# Editing a helical minibinder against a sensory rhodopsin transducer

The target was a sensory rhodopsin transducer from Bacillota: MYTYSIPDAYWHSKSNGCFPSHESVCVLNAGRKPAHLSMTLYFEDREKLEGFNSVVEPERTAHIRMDRQKNNAGQTVPMDTPYAIVIKSDVPLKVQYTRMDTSQSEMAIMTAMVKAE

The starting design was a 69-residue minibinder: GNYSDMQIRQMYRMSMDVLQDHAKDGKTKKIRKLAKKSIKDMRKAARKGDMRDIYNTTQKMHRKFQKVQ

This is the structural model for those sequences.
Amino acid sequence: MYTYSIPDAYWHSKSNGCFPSHESVCVLNAGRKPAHLSMTLYFEDREKLEGFNSVVEPERTAHIRMDRQKNNAGQTVPMDTPYAIVIKSDVPLKVQYTRMDTSQSEMAIMTAMVKAE
Amino acid sequence: GNYSDMQIRQMYRMSMDVLQDHAKDGKTKKIRKLAKKSIKDMRKAARKGDMRDIYNTTQKMHRKFQKVQ
Repeated sequence: MYTYSIPDAYWHSKSNGCFPSHESVCVLNAGRKPAHLSMTLYFEDREKLEGFNSVVEPERTAHIRMDRQKNNAGQTVPMDTPYAIVIKSDVPLKVQYTRMDTSQSEMAIMTAMVKAE
Repeated sequence: GNYSDMQIRQMYRMSMDVLQDHAKDGKTKKIRKLAKKSIKDMRKAARKGDMRDIYNTTQKMHRKFQKVQ
């Protein structure tokens, strides 16, 4: 089991125009087996949310939109709420987190590579 | 700001995701048409491979969407 942690994630409900702010967890599976991922969301002041599951086929990449995710219980990633993401995978991955902020007239972006634990 | 090539590529990709959403499910015909046009413009810039052009095209597209709201 391989673990990747993104300790600070956030997406605004506000946008300047109809172009929404959002986050992407980019995943590369360069291996020969399907990757079964689970994401758990941790918060400052509420219970964690579990069961955000994905499969990334061998020799493929995925761009997981956090704003489009639903877990097994139908829960979504809350807007305007600081949170952290812990990703567990049965095979090793390369992981990148990107946040795009459209709340101003000029788009801003933040990107970080996520090291395995 | 001043962004790396990697950041500009991510800005492009994430913007294309939004444009594809608007082309499919945009609230108005103007938004859907602008999204389809913007996708074409963004792909043209990407084929040329000039990161400054990709950045400028992406920001120009964002400004156009501020006006159709």

The target's site combined a strand surface, including His63, Gln96, Thr98 and Ile109, with loops around Phe19 and Met107. Helix 1 of the binder lay across the strands and formed salt bridges with target Arg65 and Arg68, while helix 3 met both loops. All structures and outcomes described here came from computation rather than experiment.

## 1. M14L and V18M

Together, M14L and V18M weakened predicted binding. In helix 1, binder Met14 had rested against target His22, Glu23, Ser24, Thr98 and Met100, and binder Val18 against target Phe19 and Pro20. The variant could not be placed reliably on the target. Branched leucine or longer methionine may have fitted poorly, but their effects could not be separated, and the starting design was retained.

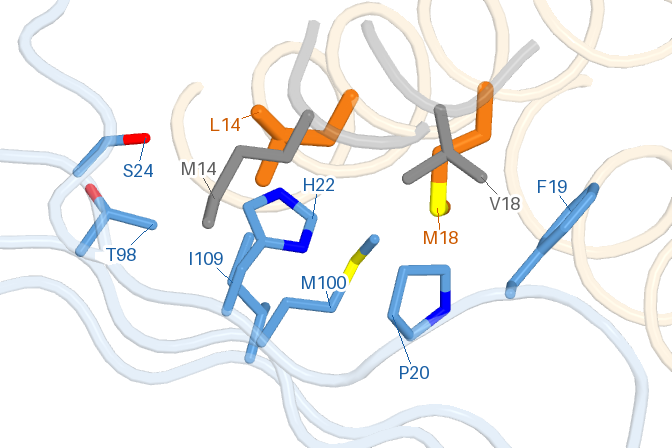
M14L and V18M near target Phe19, Pro20, His22 and Met100, with old side chains gray, new ones orange and target residues blue. Here and below, any dashes link polar atoms that lie close in one sampled model; the text goes by what most predictions agree on, which may be fewer bonds.

## 2. Q10E and H22L

The modelled interaction became stronger with Q10E and H22L, and both helix 1 edits were carried forward. Binder Glu10, like the glutamine before it, only grazed the strands. Binder His22 had touched target Cys18 and hydrogen-bonded to its backbone, whereas the leucine leaned on target Phe19. Nonpolar contact with that ring may have helped, although either edit could have been responsible.

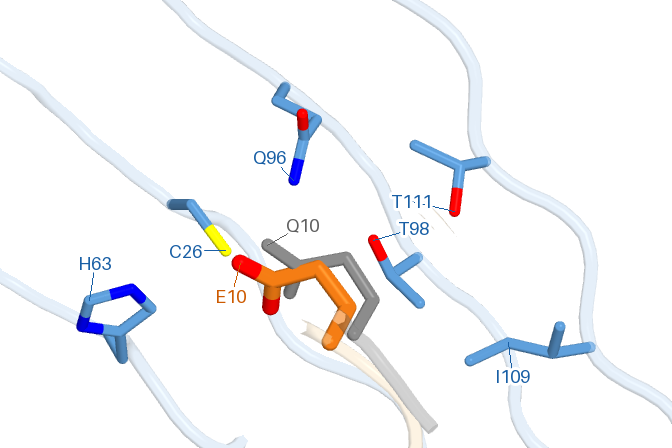
Q10E beside target Cys26, His63, Gln96 and Thr98.

## 3. E10P and R63E

Predicted binding was much weaker after E10P and R63E, so both were discarded. Binder Glu10 had made little contact, and binder Arg63 in helix 3 had only brushed target Ser105. No dependable bound arrangement emerged. Proline lacks a backbone amide hydrogen and plausibly disrupted helix 1, though the charge reversal may also have mattered.

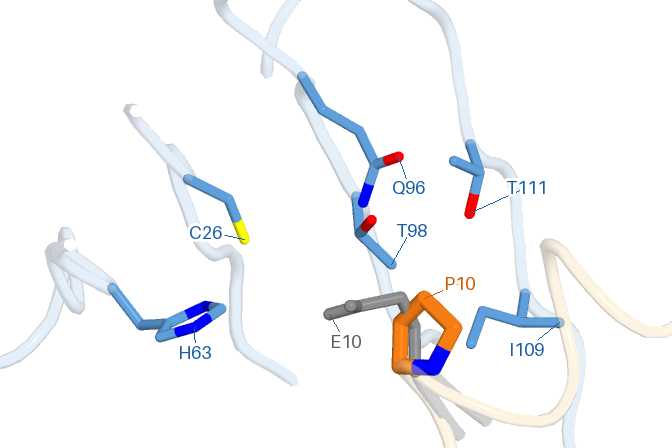
E10P opposite target His63, Gln96, Thr98 and Ile109.

## 4. L19G

L19G was expected to reduce affinity and was not kept. Binder Leu19 in helix 1 had lain against target Phe19, while glycine made no lasting contact. Removing the side chain probably cost both hydrophobic packing and helix stability.

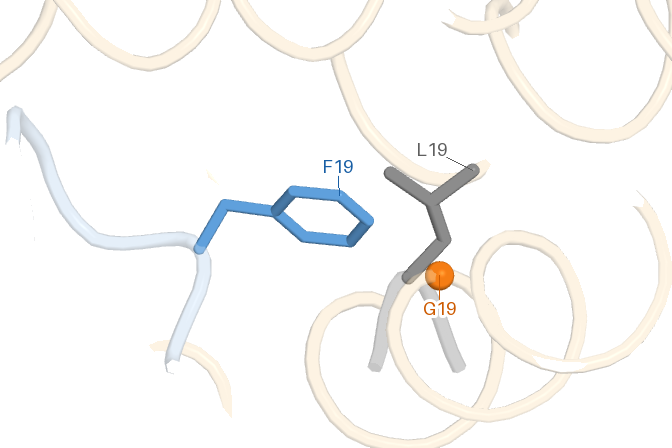
L19G next to target Phe19.

## 5. Q59N

With Q59N, the modelled interaction was weaker than in the best design so far. Binder Gln59 in helix 3 had packed against target Met107 and hydrogen-bonded to its backbone. Asparagine scarcely reached target Glu106 and Met107, suggesting that the same amide on a shorter side chain could not span the gap. Glutamine stayed.

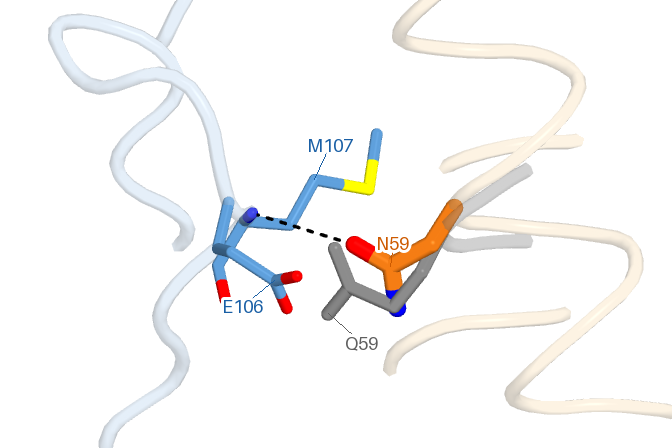
Q59N alongside target Glu106 and Met107.

## 6. L19W

L19W greatly weakened predicted binding and was dropped. Binder Leu19 had contacted target Phe19, but the tryptophan variant had no trustworthy placement from which to read contacts. Taken with the glycine result, this suggested a space suited to a medium-sized nonpolar side chain.

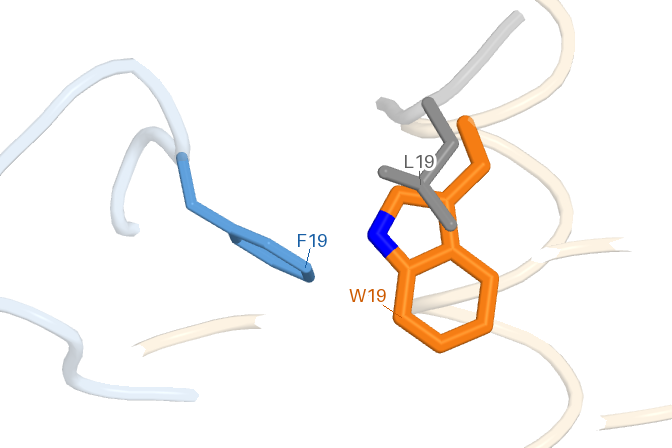
L19W beside target Phe19.

## 7. S15H

S15H lowered the expected affinity, so serine remained. Binder Ser15 in helix 1 had touched only target Phe19, and histidine also reached target Met100 and Met107. However, binder Thr58 lost its contact with target Met107, and binder Tyr55 its hydrogen bond to target Glu106. The ring may have crowded its neighbours out of position.

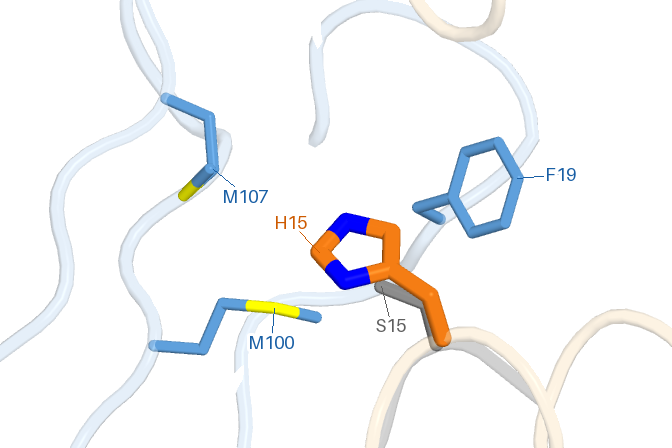
S15H among target Phe19, Met100 and Met107.

## 8. Q7E and E10Q

Combining Q7E with E10Q left predicted binding essentially unchanged, and neither helix 1 edit was adopted. Both positions had been in marginal contact. Binder Glu7 now hydrogen-bonded to the backbone of target Thr111, and binder Gln10 met target Thr98, but binder Tyr3 lost a hydrogen bond to the backbone of target Ile109. Gains and losses may have cancelled.

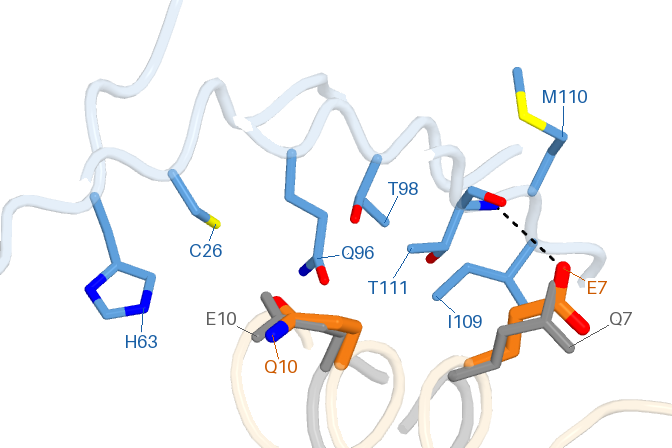
Q7E and E10Q near target Thr98, Ile109 and Thr111.

## 9. S15A and H62W

The modelled interaction weakened with S15A and H62W, and the pair was set aside. Binder Ala15 preserved the contact with target Phe19. In helix 3, binder Trp62 reached target Asn16, Phe19 and Ser105 but gave up histidine's hydrogen bond to the backbone of target Gln104. Tryptophan may have been too bulky between the loops, though a cost from alanine could not be excluded.

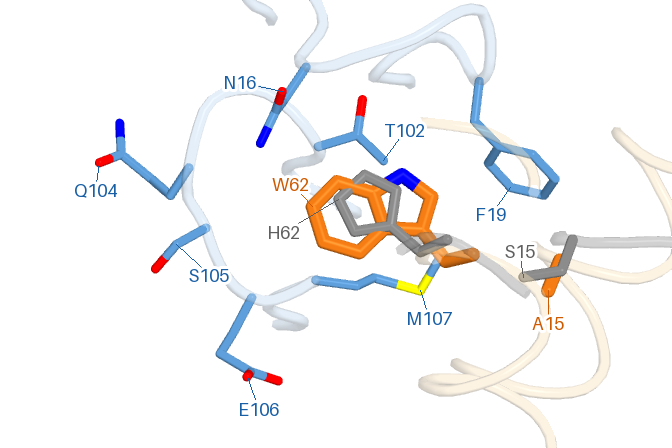
S15A and H62W with target Asn16, Phe19, Gln104 and Met107.

## 10. M6E and Q7E

M6E and Q7E were jointly expected to enhance affinity, and this variant became the best design so far. Both original side chains, early in helix 1, had only skimmed the strands. Binder Glu6 hydrogen-bonded to target Gln96, whose amide can donate to a carboxylate, and binder Glu7 settled against target Ile109 and Thr111. This end of the helix may have become better anchored, but neither edit was tested alone.

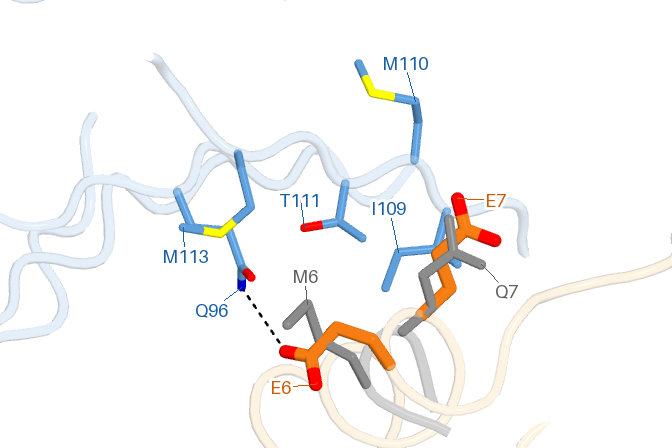
M6E and Q7E facing target Gln96, Ile109 and Thr111.

## 11. H62F

Predicted binding was stronger with H62F, which was carried forward. Binder His62 had hydrogen-bonded to the backbone of target Gln104 and Ser105. Phenylalanine surrendered those bonds, kept the packing against target Thr102, Glu106 and Met107, and added packing against target Phe19 and Ser105. A nonpolar ring bridging the two loops apparently outweighed the lost polar interactions.

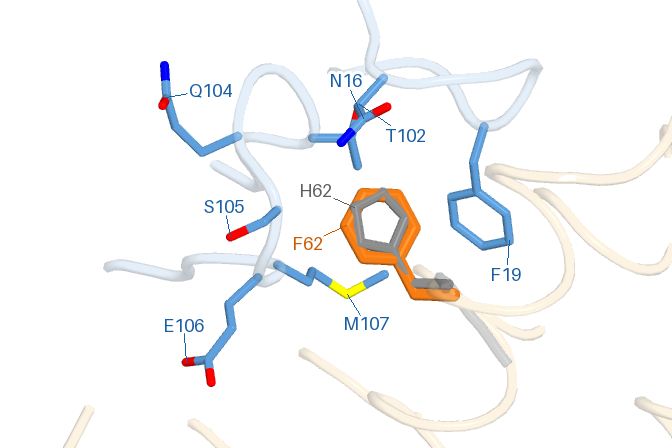
H62F amid target Phe19, Thr102, Ser105 and Met107.

## 12. R13Y and F62H

R13Y and F62H made the modelled interaction far weaker and were rejected. In helix 1, binder Arg13 had hydrogen-bonded to target Ser24 and His63, whereas tyrosine merely rested on the latter. Binder His62 lacked phenylalanine's contact with target Phe19. Undoing the previous edit probably explained part of the decline, and its size suggested a further cost from replacing arginine.

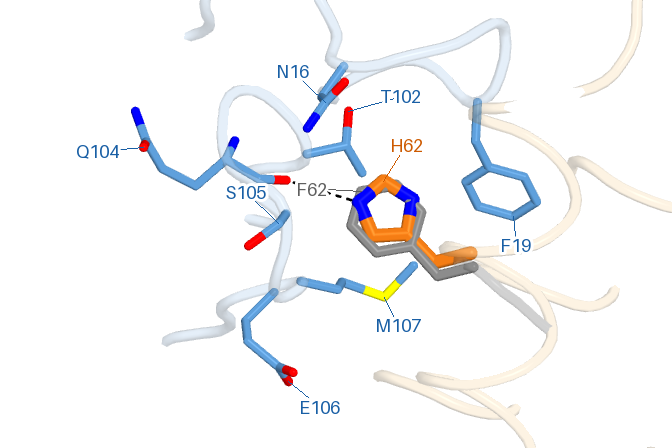
F62H near target Phe19, Thr102, Gln104 and Met107.

## 13. Y3L and Q66L

Expected affinity stayed about level with Y3L and Q66L, so neither was retained. Binder Leu3, in the opening loop, touched target Ile109 as tyrosine had. In helix 3, binder Leu66 lay against target Asn16 and Ser105 without glutamine's hydrogen bonds to them. Those bonds were perhaps dispensable, or offset by changes elsewhere.

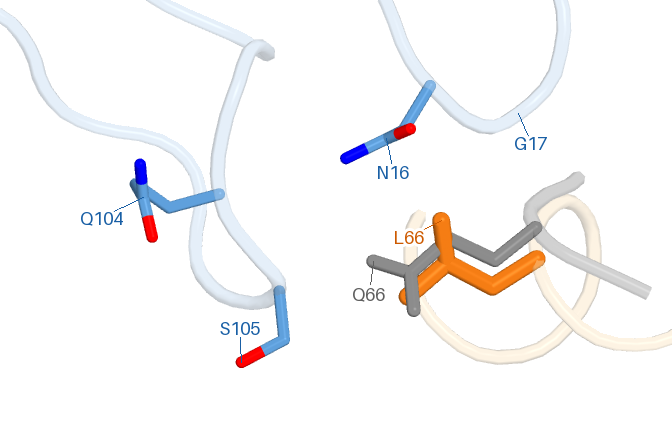
Q66L beside target Asn16, Gly17, Gln104 and Ser105.

## 14. M14I and F62V

Predicted binding fell sharply with M14I and F62V, and the best design so far stood. Binder Ile14 lost methionine's contacts with target Glu23 and Ser24, while binder Val62 kept only target Phe19 and Met107 as partners. Both shorter, beta-branched side chains probably left space unfilled, although their shares of the loss were unresolved.

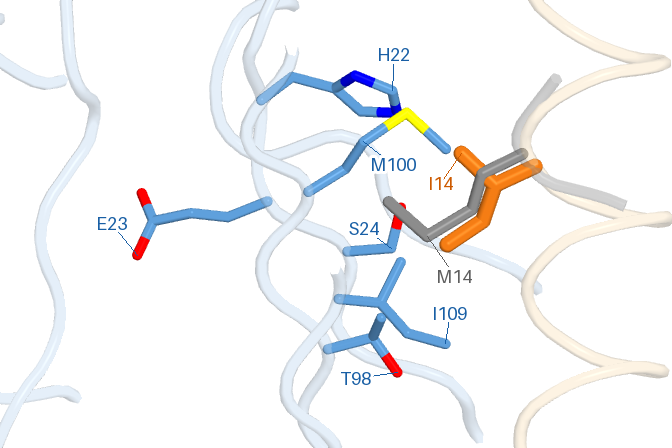
M14I over target His22, Glu23, Ser24, Thr98 and Met100.

## 15. L22F

L22F strengthened the modelled interaction and was kept. By this stage, binder Leu22 in helix 1 made only glancing contact with target Cys18 and Phe19. Phenylalanine packed against both, suggesting that its broader nonpolar surface covered this loop better.

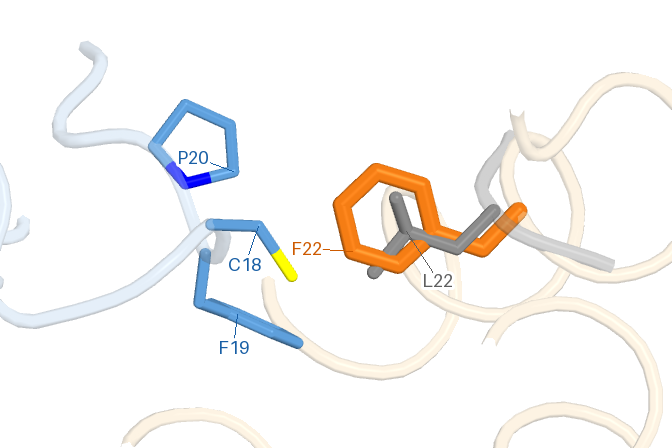
L22F next to target Cys18, Phe19 and Pro20.

## 16. S15L

S15L was expected to reduce affinity greatly and was discarded. Like histidine, binder Leu15 extended beyond serine's contact with target Phe19 to target Met100 and Met107, and binder Thr58 again lost touch with target Met107. That pattern, from two chemically different side chains, pointed to excess bulk.

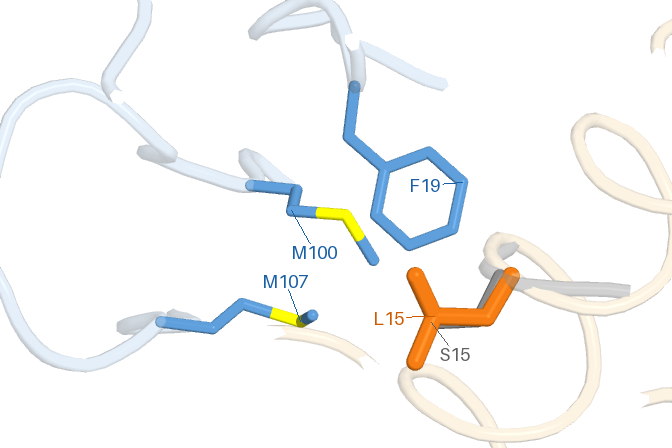
S15L among target Phe19, Met100 and Met107.

## The final design and what the target favors

The best design overall carried M6E, Q7E, Q10E, H22F and H62F, and its predicted binding was far stronger than at the start, with a confidently modelled interface. Its sequence was: GNYSDEEIREMYRMSMDVLQDFAKDGKTKKIRKLAKKSIKDMRKAARKGDMRDIYNTTQKMFRKFQKVQ

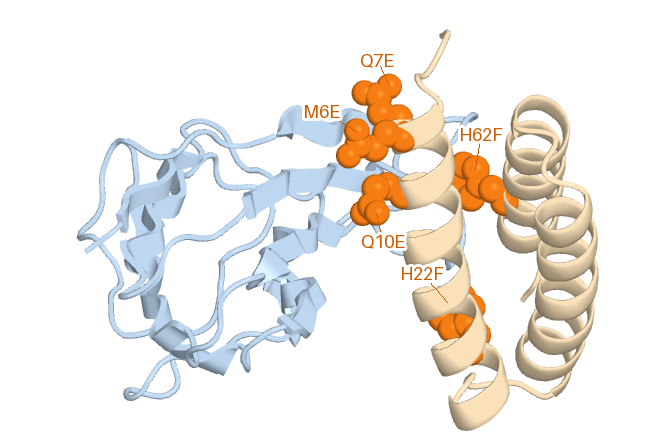
The final complex, with the target pale blue, the binder pale orange and side chains that differ from the start as orange spheres.

The predictions favored a nonpolar enclosure for target Phe19, built from binder Val18, Leu19, Phe22, Met61, Phe62 and Phe65. Single edits supported phenylalanine at binder positions 22 and 62, leucine at 19 and a small residue at 15. Along the strands, the favored binder kept flexible Met14 and hydrogen-bonding Arg13 and gained glutamates at 6, 7 and 10, although that evidence came from paired edits. Binder Gln59 supplied an amide long enough to reach the target backbone, while binder Asp17 and Asp21, never varied, paired with target Arg65 and Arg68.

The predictions disfavored bulk at binder position 15, glycine or tryptophan at 19 and a shorter amide at 59. Less certainly, they also argued against proline within helix 1, branched replacements at 14, and valine or tryptophan at 62.